A single phenylalanine, set in a strand, is the only aromatic residue at the site considered here on Prp, a ribosomal processing cysteine protease from Eubacteriales. The rest of the site is a mixture of aliphatic, polar and acidic residues on helices, strands and loops. The binder was a nanobody of 118 residues.

Target sequence: MIRVTIMQDSLGEPVGFVTEGHAEYAEAGRDIICAAVSVLVLNAVNSVEQFTEDGFQAEQEQESGKIRFHFTEEPSVSGRLLIRSMILGLEQIQEEYGTDYLRLQFEEV

Starting nanobody: QVQLQESGGGLVQAGGSLRLSCAASGTPIFLLIVGWYRQAPGKERELVAGILNAGHTSYADSVKSRFTISRDNAKNTVYLQMNSLKPEDTAVYYCAALRVGGLSFDYWGQGTQVTVSS

Structure prediction before any mutation:
């Protein structure tokens, strides 16, 4: 099971996220859900870097594959939109395949 | 912008080993899909090994079990360990990458020569 936690500010705007529950994606040369989640998450981070001037930090733990992302400043409209686009894709995966495979959560920070 | 720099090539006798390094700069390497390609004289460039963002690896049949690709996020570097080298492994080896979400390998190193003598 993959867990994605979206951190929100007091206005409900996304300011960061954490992904966990890999790699052992190791089953997974065939685990299409893990591949889809990875593409959505990393495409969002790449898009923030390539298409916005927003400050952020992103890192991946070597062994677990855990990814942490957060904006270091107030995110632009474009930065927020890119993260909302990621969330849309993740919600669609969770709805299609159920929470046994992907669990999307939201936490206020 | 992403830049890739290979190192570790050279001349080695058949049966020997080399380790190639691909140091990335400009972006964290976990945001990239990284592959090693090789090109022998008069041949087309071929994918030898690849490593996905999640650490999943793939290999060409001709090098399977002899070559191992790995990634060190702290050093922002991908490695290709080449064991049991054969003369047919002689080629220029290129590190190449694409951003996850991209359509093609857009970033290429300059290449490093590997020569395996009999």
């Amino acid at each position: 099971m993959i867990r994605v936690t979206i951190m929100q500010d007091s206005l409900g705007e996304p300011v960061g996220f954490v992904t966990e529950g890999h790699a052992e994606y190791a089953e997974a040369g065939r685990d299409i859900i893990c591949a889809a989640v990875s593409v959505l998450v990393l495409n969002a981070v790449n898009s923030v870097e390539q298409f916005t001037e927003d400050g952020f930090q992103a890192e991946q733990e070597q062994e677990s594959g855990k990814i942490r992302f957060h904006f270091t400043e107030e995110p632009s409209v474009s930065g927020r939109l890119l993260i909302r686009s990621m969330i849309l894709g993740l919600e669609q995966i969770q709805e299609e395949y159920g929470t046994d495979y992907l669990r999307l959560q939201f936490e206020e920070v | 912008q992403v830049q890739l720099q290979e190192s570790g090539g050279g001349l080695v006798q058949a049966g020997g080993s080399l380790r190639l390094s691909c140091a990335a700069s400009g972006t964290p390497i976990f945001l990239l899909i990284v592959g090693w390609y090789r090109q022998a004289p008069g041949k087309e460039r071929e994918l030898v090994a690849g490593i996905l963002n999640a650490g999943h690896t793939s290999y060409a049949d001709s090098v399977k079990s002899r070559f191992t690709i790995s990634r060190d996020n702290a050093k922002n570097t991908v490695y290709l360990q080449m064991n049991s080298l054969k003369p047919e492994d002689t080629a220029v080896y290129y590190c190449a990458a694409l951003r996850v979400g991209g359509l093609s390998f857009d970033y290429w190193g300059q290449g490093t020569q590997v020569t395996v003598s009999s």

Nothing was tested at the bench, so every structure and every change in binding described here is a computed prediction. Residues are numbered sequentially along each chain, without an antibody numbering scheme. Each step mutated the best design so far, called the parent. The first parent was the starting nanobody, which could not be placed on the target with confidence.

## Step 1: position 30

The mutation of F to L at position 30, in CDR1, gave a poorer predicted binder. Leucine keeps the site hydrophobic but gives up the broad, flat ring. Neither version had a reliable binding mode, so no contact could explain the difference, and the parent stayed.

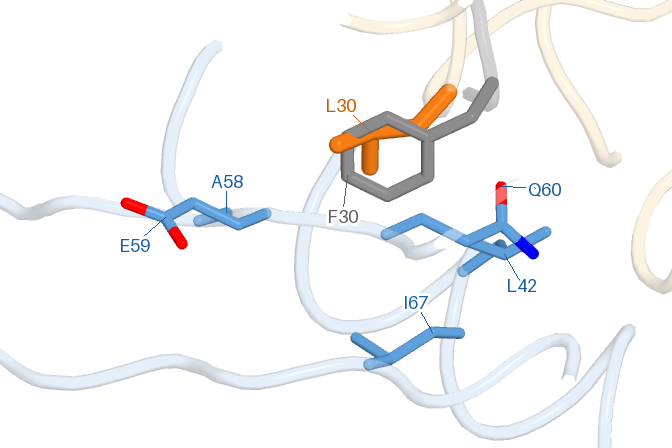
F to L at binder position 30 near target L42, A58, E59, Q60 and I67, with the old side chain gray, the new one orange and target residues blue. These views use one predicted model apiece and draw its polar contacts as dashes; the description keeps to bonds found in a majority of the models.

## Step 2: position 31

With L to G at position 31, also in CDR1, predicted affinity was lower. Glycine removes a hydrophobic side chain and loosens the backbone. Either might have mattered, but the placement was uncertain both before and after, and the mutation was dropped.

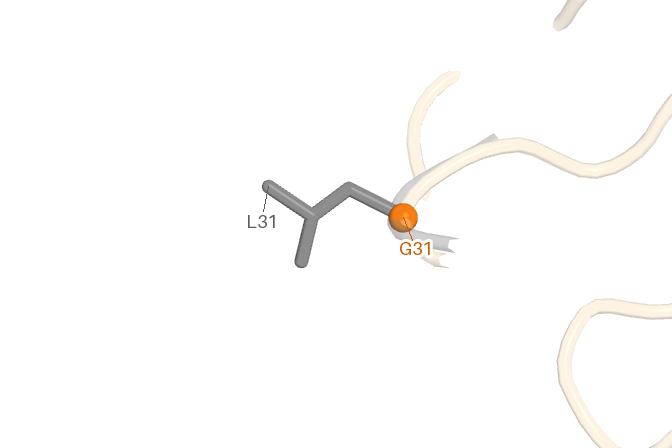
L to G at binder position 31, with the old binder laid onto the new pose and no target residue close enough to draw.

## Step 3: position 99

Changing R to A at position 99, in CDR3, scored below the parent. A long, positively charged side chain might be useful against a site with several glutamates, but there was still no trustworthy complex in which to check that idea. The arginine was retained.

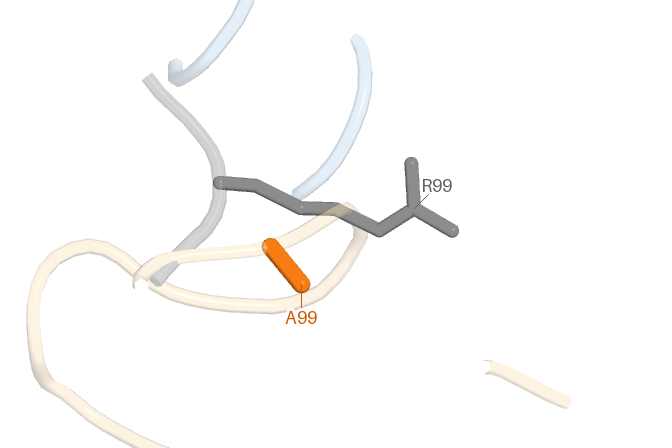
R to A at binder position 99, with the old binder overlaid on the new pose and no target residue near enough to show.

## Step 4: positions 28 and 31

Two CDR1 mutations, P to H at position 28 and L to I at position 31, were together expected to enhance affinity. The nanobody now had a well-defined position on the target. Its H28 formed a hydrogen bond with target E49 and lay against target F56. Its I31 rested on target V45 and N46 and hydrogen-bonded to N46 through the backbone.

Histidine plausibly suits a spot where a carboxylate neighbours an aromatic ring, because it offers both a hydrogen-bond donor and a flat face. Isoleucine remains hydrophobic but branches closer to the backbone than leucine, which may have suited the helix surface. The gain could not be divided between the two mutations, and both passed into the new parent.

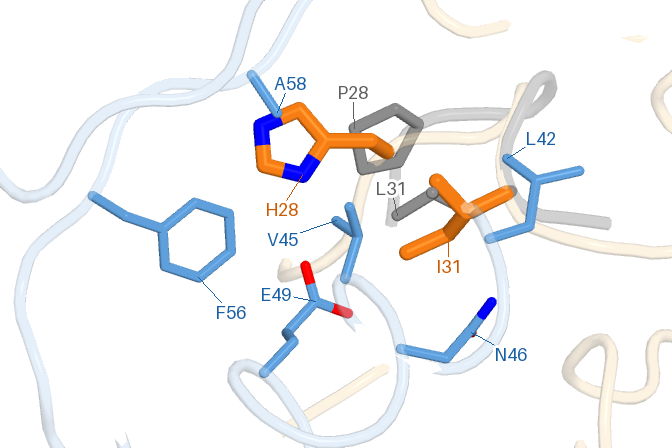
P to H at binder position 28 and L to I at position 31, with target L42, V45, N46, E49, F56 and A58.

## Step 5: position 30

F to D at position 30 was strongly disfavored by the calculation. In the parent, the binder's F30 nestled against target L42, A58, E59, Q60 and I67, bridging helix and strands. With aspartate, the defined binding mode disappeared. A small, charged group probably could neither cover this largely hydrophobic patch nor repay the cost of shedding its water.

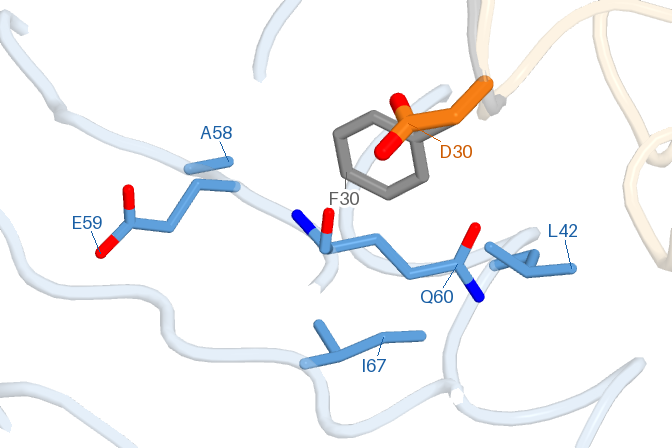
F to D at binder position 30, laid onto the parent's pose, with target L42, A58, E59, Q60 and I67.

## Step 6: position 30

The mutation of F to N at position 30 made a far poorer predicted binder, again without a dependable placement. Asparagine is about the size of aspartate but neutral, so negative charge alone was unlikely to explain the previous result. Both residues lack the large nonpolar surface that phenylalanine presented to target L42 and I67.

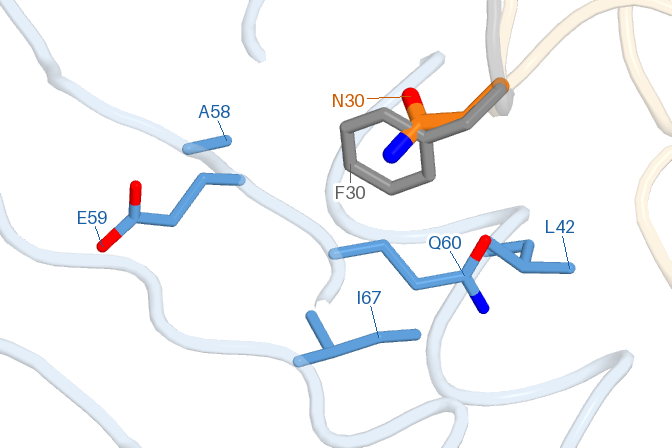
F to N at binder position 30, overlaid on the parent's pose, beside target L42, A58, E59, Q60 and I67.

## Step 7: position 53

Predicted affinity was higher after N to D at position 53, in CDR2. The asparagine had simply leaned on target L42. Aspartate kept that contact and added a hydrogen bond to target S38, while the binder's V100 gained a backbone hydrogen bond to target N46.

A carboxylate is a strong acceptor for a serine hydroxyl, so the swap probably improved the polar pairing with little change of shape. D53 was carried forward.

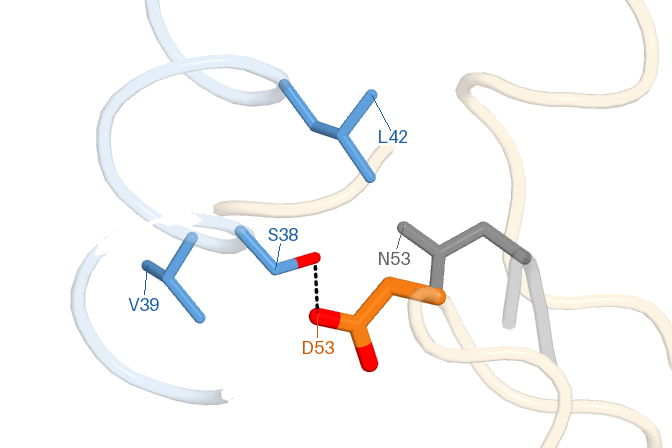
N to D at binder position 53, with target S38, V39 and L42.

## Step 8: positions 30 and 53

Combining F to I at position 30 with D to T at position 53 scored far below the parent. The variant could not be placed reliably. It had replaced both the ring lying on target L42 and I67 and the carboxylate bonded to target S38. Either loss might have been responsible, and neither mutation was kept.

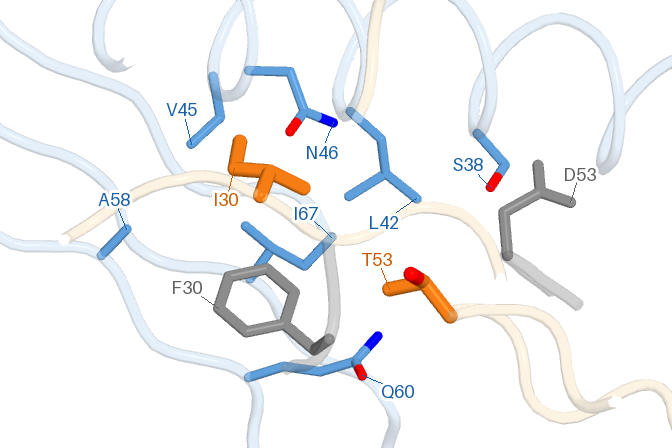
F to I at binder position 30 and D to T at position 53, laid onto the parent's pose, with target S38, L42, V45, N46, A58, Q60 and I67.

## Step 9: position 101

G to S at position 101, in CDR3, was expected to reduce affinity sharply. The glycine had only grazed target N43, yet serine left the whole complex uncertain. So light a contact did not explain the result. The loop may have needed a backbone conformation that glycine adopts easily, or there may have been no room for a side chain.

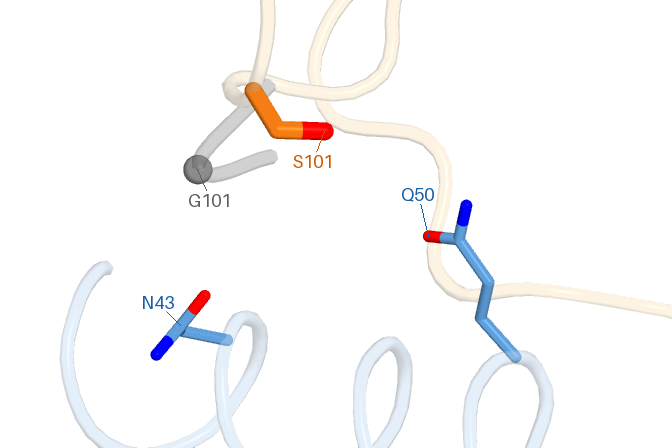
G to S at binder position 101, overlaid on the parent's pose, near target N43 and Q50.

## Step 10: position 30

With F to Y at position 30, predicted affinity was much lower, and the binding mode was no longer defined. Tyrosine keeps the ring and adds only a hydroxyl, so aromatic character was not sufficient. The likely reading is that the patch around target L42, A58 and I67 had no space or no polar partner for that extra group.

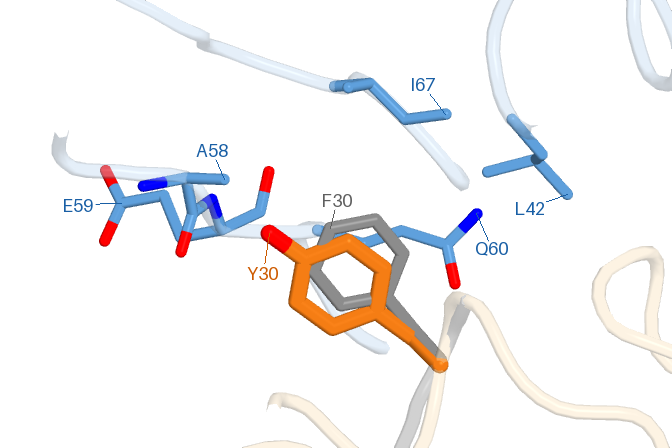
F to Y at binder position 30, laid onto the parent's pose, with target L42, A58, E59, Q60 and I67.

## Step 11: position 30

The calculation heavily disfavored F to R at position 30. The phenylalanine's contacts gave way to an uncertain placement, despite the glutamates nearby. Arginine is large, but it is also flexible and charged. Like the results with aspartate, asparagine and tyrosine, this suggested a close-fitting spot that accepts polar groups poorly.

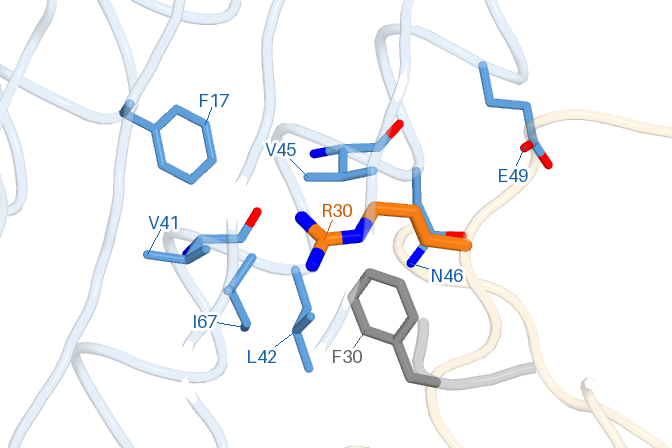
F to R at binder position 30, overlaid on the parent's pose, with target F17, V41, L42, V45, N46, E49 and I67.

## Step 12: position 28

H to I at position 28 produced a much poorer predicted binder, with no reliable pose. Isoleucine could in principle touch target F56, but it has no flat ring and its side chain cannot hydrogen-bond to target E49. This showed that histidine mattered in the current parent, probably for its combination of those features. It did not settle how much I31 had contributed in step 4.

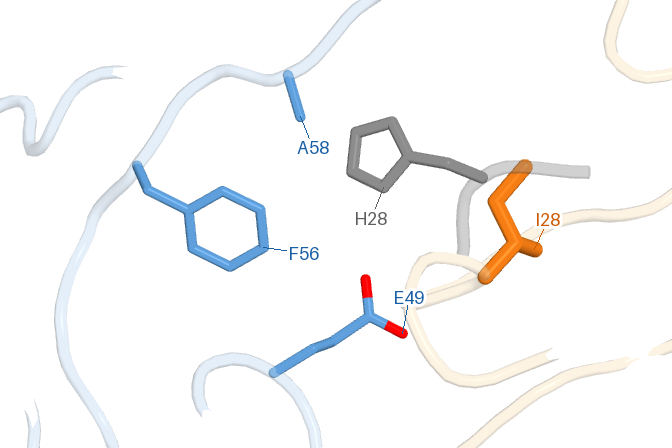
H to I at binder position 28, laid onto the parent's pose, with target E49, F56 and A58.

## Step 13: position 53

On its own, D to T at position 53 scored far below the parent and left the placement in doubt. Losing the hydrogen bond to target S38 was probably not the whole cause, since asparagine had supported a defined complex without it. Aspartate and asparagine share a shape, whereas threonine branches next to the backbone and may have fitted badly beside target L42 or disturbed the loop.

This mutation was also enough to account for step 8, leaving the effect of isoleucine at position 30 unknown.

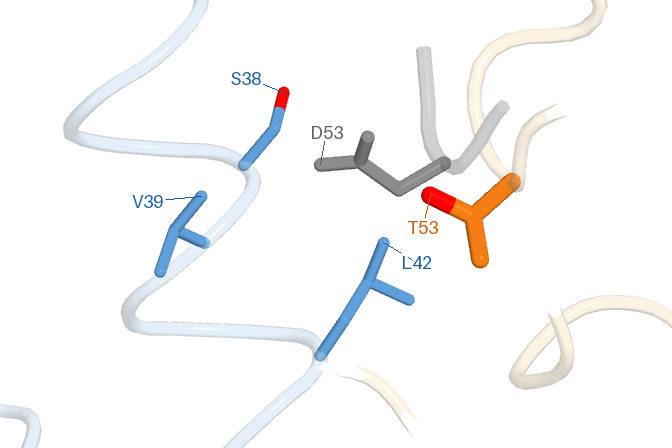
D to T at binder position 53, with target S38, V39 and L42.

## Step 14: positions 30 and 100

F to Y at position 30, paired with V to K at position 100, was expected to reduce affinity greatly. In the parent, the binder's V100 in CDR3 sat against target V39 and L42, with its backbone hydrogen-bonded to target N46. The variant had no dependable binding mode. Lysine seemed an awkward match for those hydrophobic neighbours, but tyrosine alone had already caused a large loss. All that could be concluded was that lysine did not rescue it.

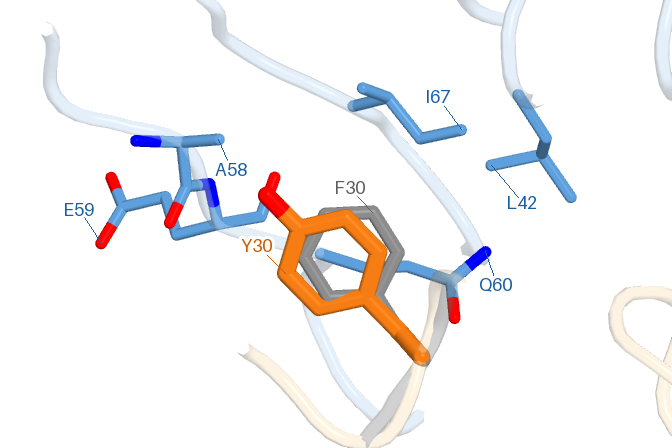
F to Y at binder position 30, overlaid on the parent's pose, with target L42, A58, E59, Q60 and I67.

## Step 15: position 52

The mutation of L to W at position 52, in CDR2, gave a better predicted binder. Leucine had made no consistent contact with the target, whereas tryptophan lay against target S38 and V39. Its larger ring system apparently spanned a gap that leucine could not, covering more of the helix next to the binder's D53. This variant became the parent.

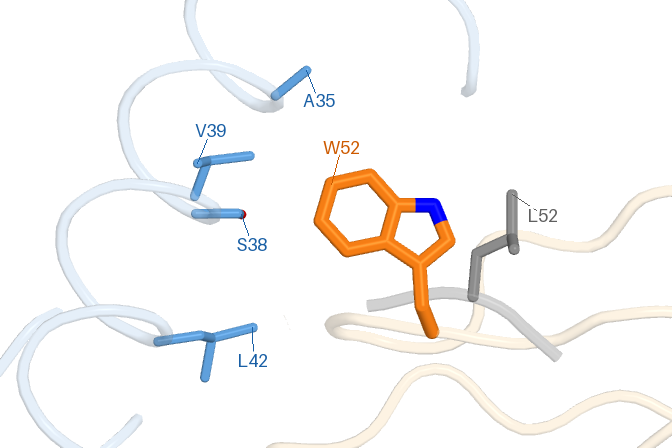
L to W at binder position 52, with target A35, S38, V39 and L42.

## Step 16: position 98

L to A at position 98, in CDR3, left predicted affinity essentially unchanged. Neither residue made a lasting contact with the target, consistent with a side chain that contributed little to the interface. The binder's V100 picked up contact with target V39, but this brought no clear benefit, and the parent was kept.

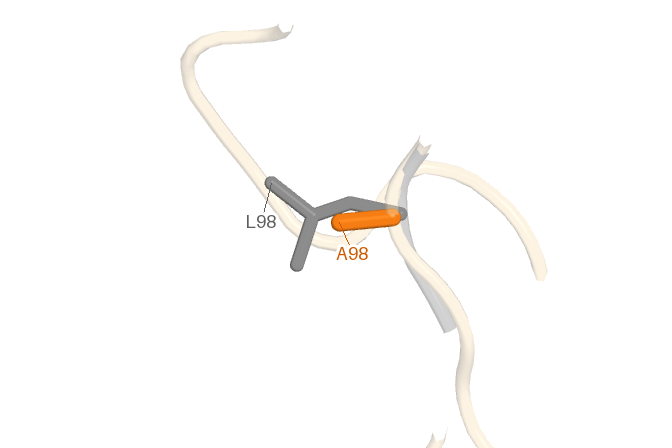
L to A at binder position 98, with no target residue close enough to draw.

## Step 17: position 56

After H to Q at position 56, in CDR2, predicted affinity was far lower. The binder's histidine had only brushed target G29, and glutamine made no persistent contact. The binder's D53 also lost its hydrogen bond to target S38. The histidine may therefore have helped hold CDR2 in position, since its own contact seemed too slight to explain the loss. The mutation was discarded.

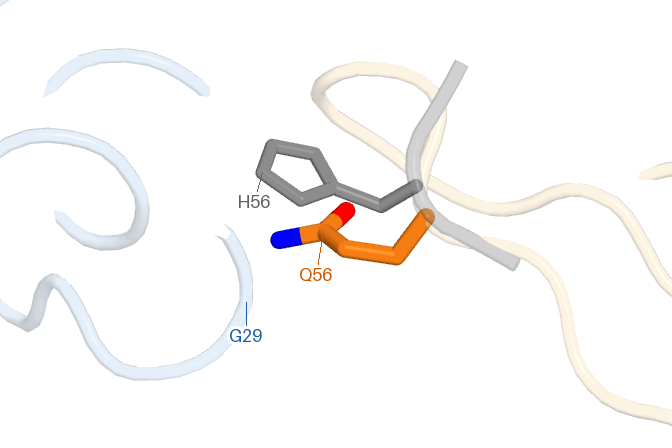
H to Q at binder position 56, with target G29.

## The best design

The best design was the one from step 15, which scored far above the starting nanobody and had a confidently predicted interface. It carried P to H at position 28, L to I at position 31, L to W at position 52 and N to D at position 53.

Its sequence: QVQLQESGGGLVQAGGSLRLSCAASGTHIFILIVGWYRQAPGKERELVAGIWDAGHTSYADSVKSRFTISRDNAKNTVYLQMNSLKPEDTAVYYCAALRVGGLSFDYWGQGTQVTVSS

Unchanged residues contributed too. The binder's T27 hydrogen-bonded to target E49. Its R99 formed a salt bridge with E49, hydrogen-bonded to N46 and lay along N46 and Q50. In the framework, R71 and N73 made hydrogen bonds to target Q60 and Q62, although neither was tested by mutation.

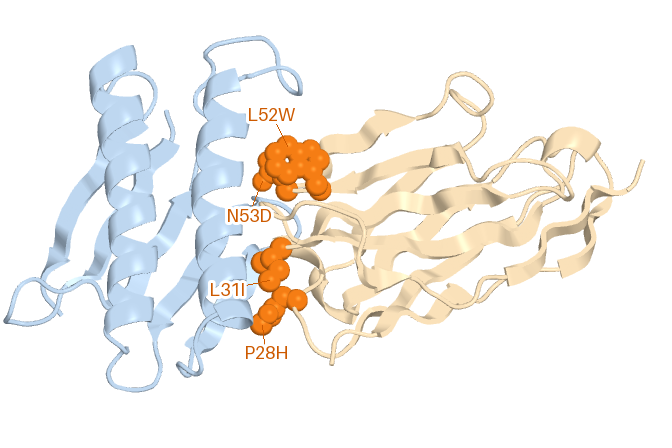
The whole final complex, with the target pale blue, the binder pale orange and side chains that differ from the start as orange spheres.

## What this target wants

The predictions favor a binder that covers the hydrophobic surface around target L42 and pairs with the polar residues at its edges. At binder position 30 they favor phenylalanine, reaching from L42 to A58 and I67. Histidine at 28 suits target E49 and F56, and it arrived together with isoleucine at 31, which covers V45 and N46. Along the same helix, they favor a large aromatic at 52 against S38 and V39, and aspartate at 53 to accept a hydrogen bond from S38. In CDR3, arginine at 99 complements target E49, while valine at 100 rests on L42.

The calculations argue against polar or charged groups at position 30, even tyrosine's hydroxyl, and against isoleucine at 28 or threonine at 53. They also favor keeping the binder's G101 and H56, which made little contact with the target but were costly to replace.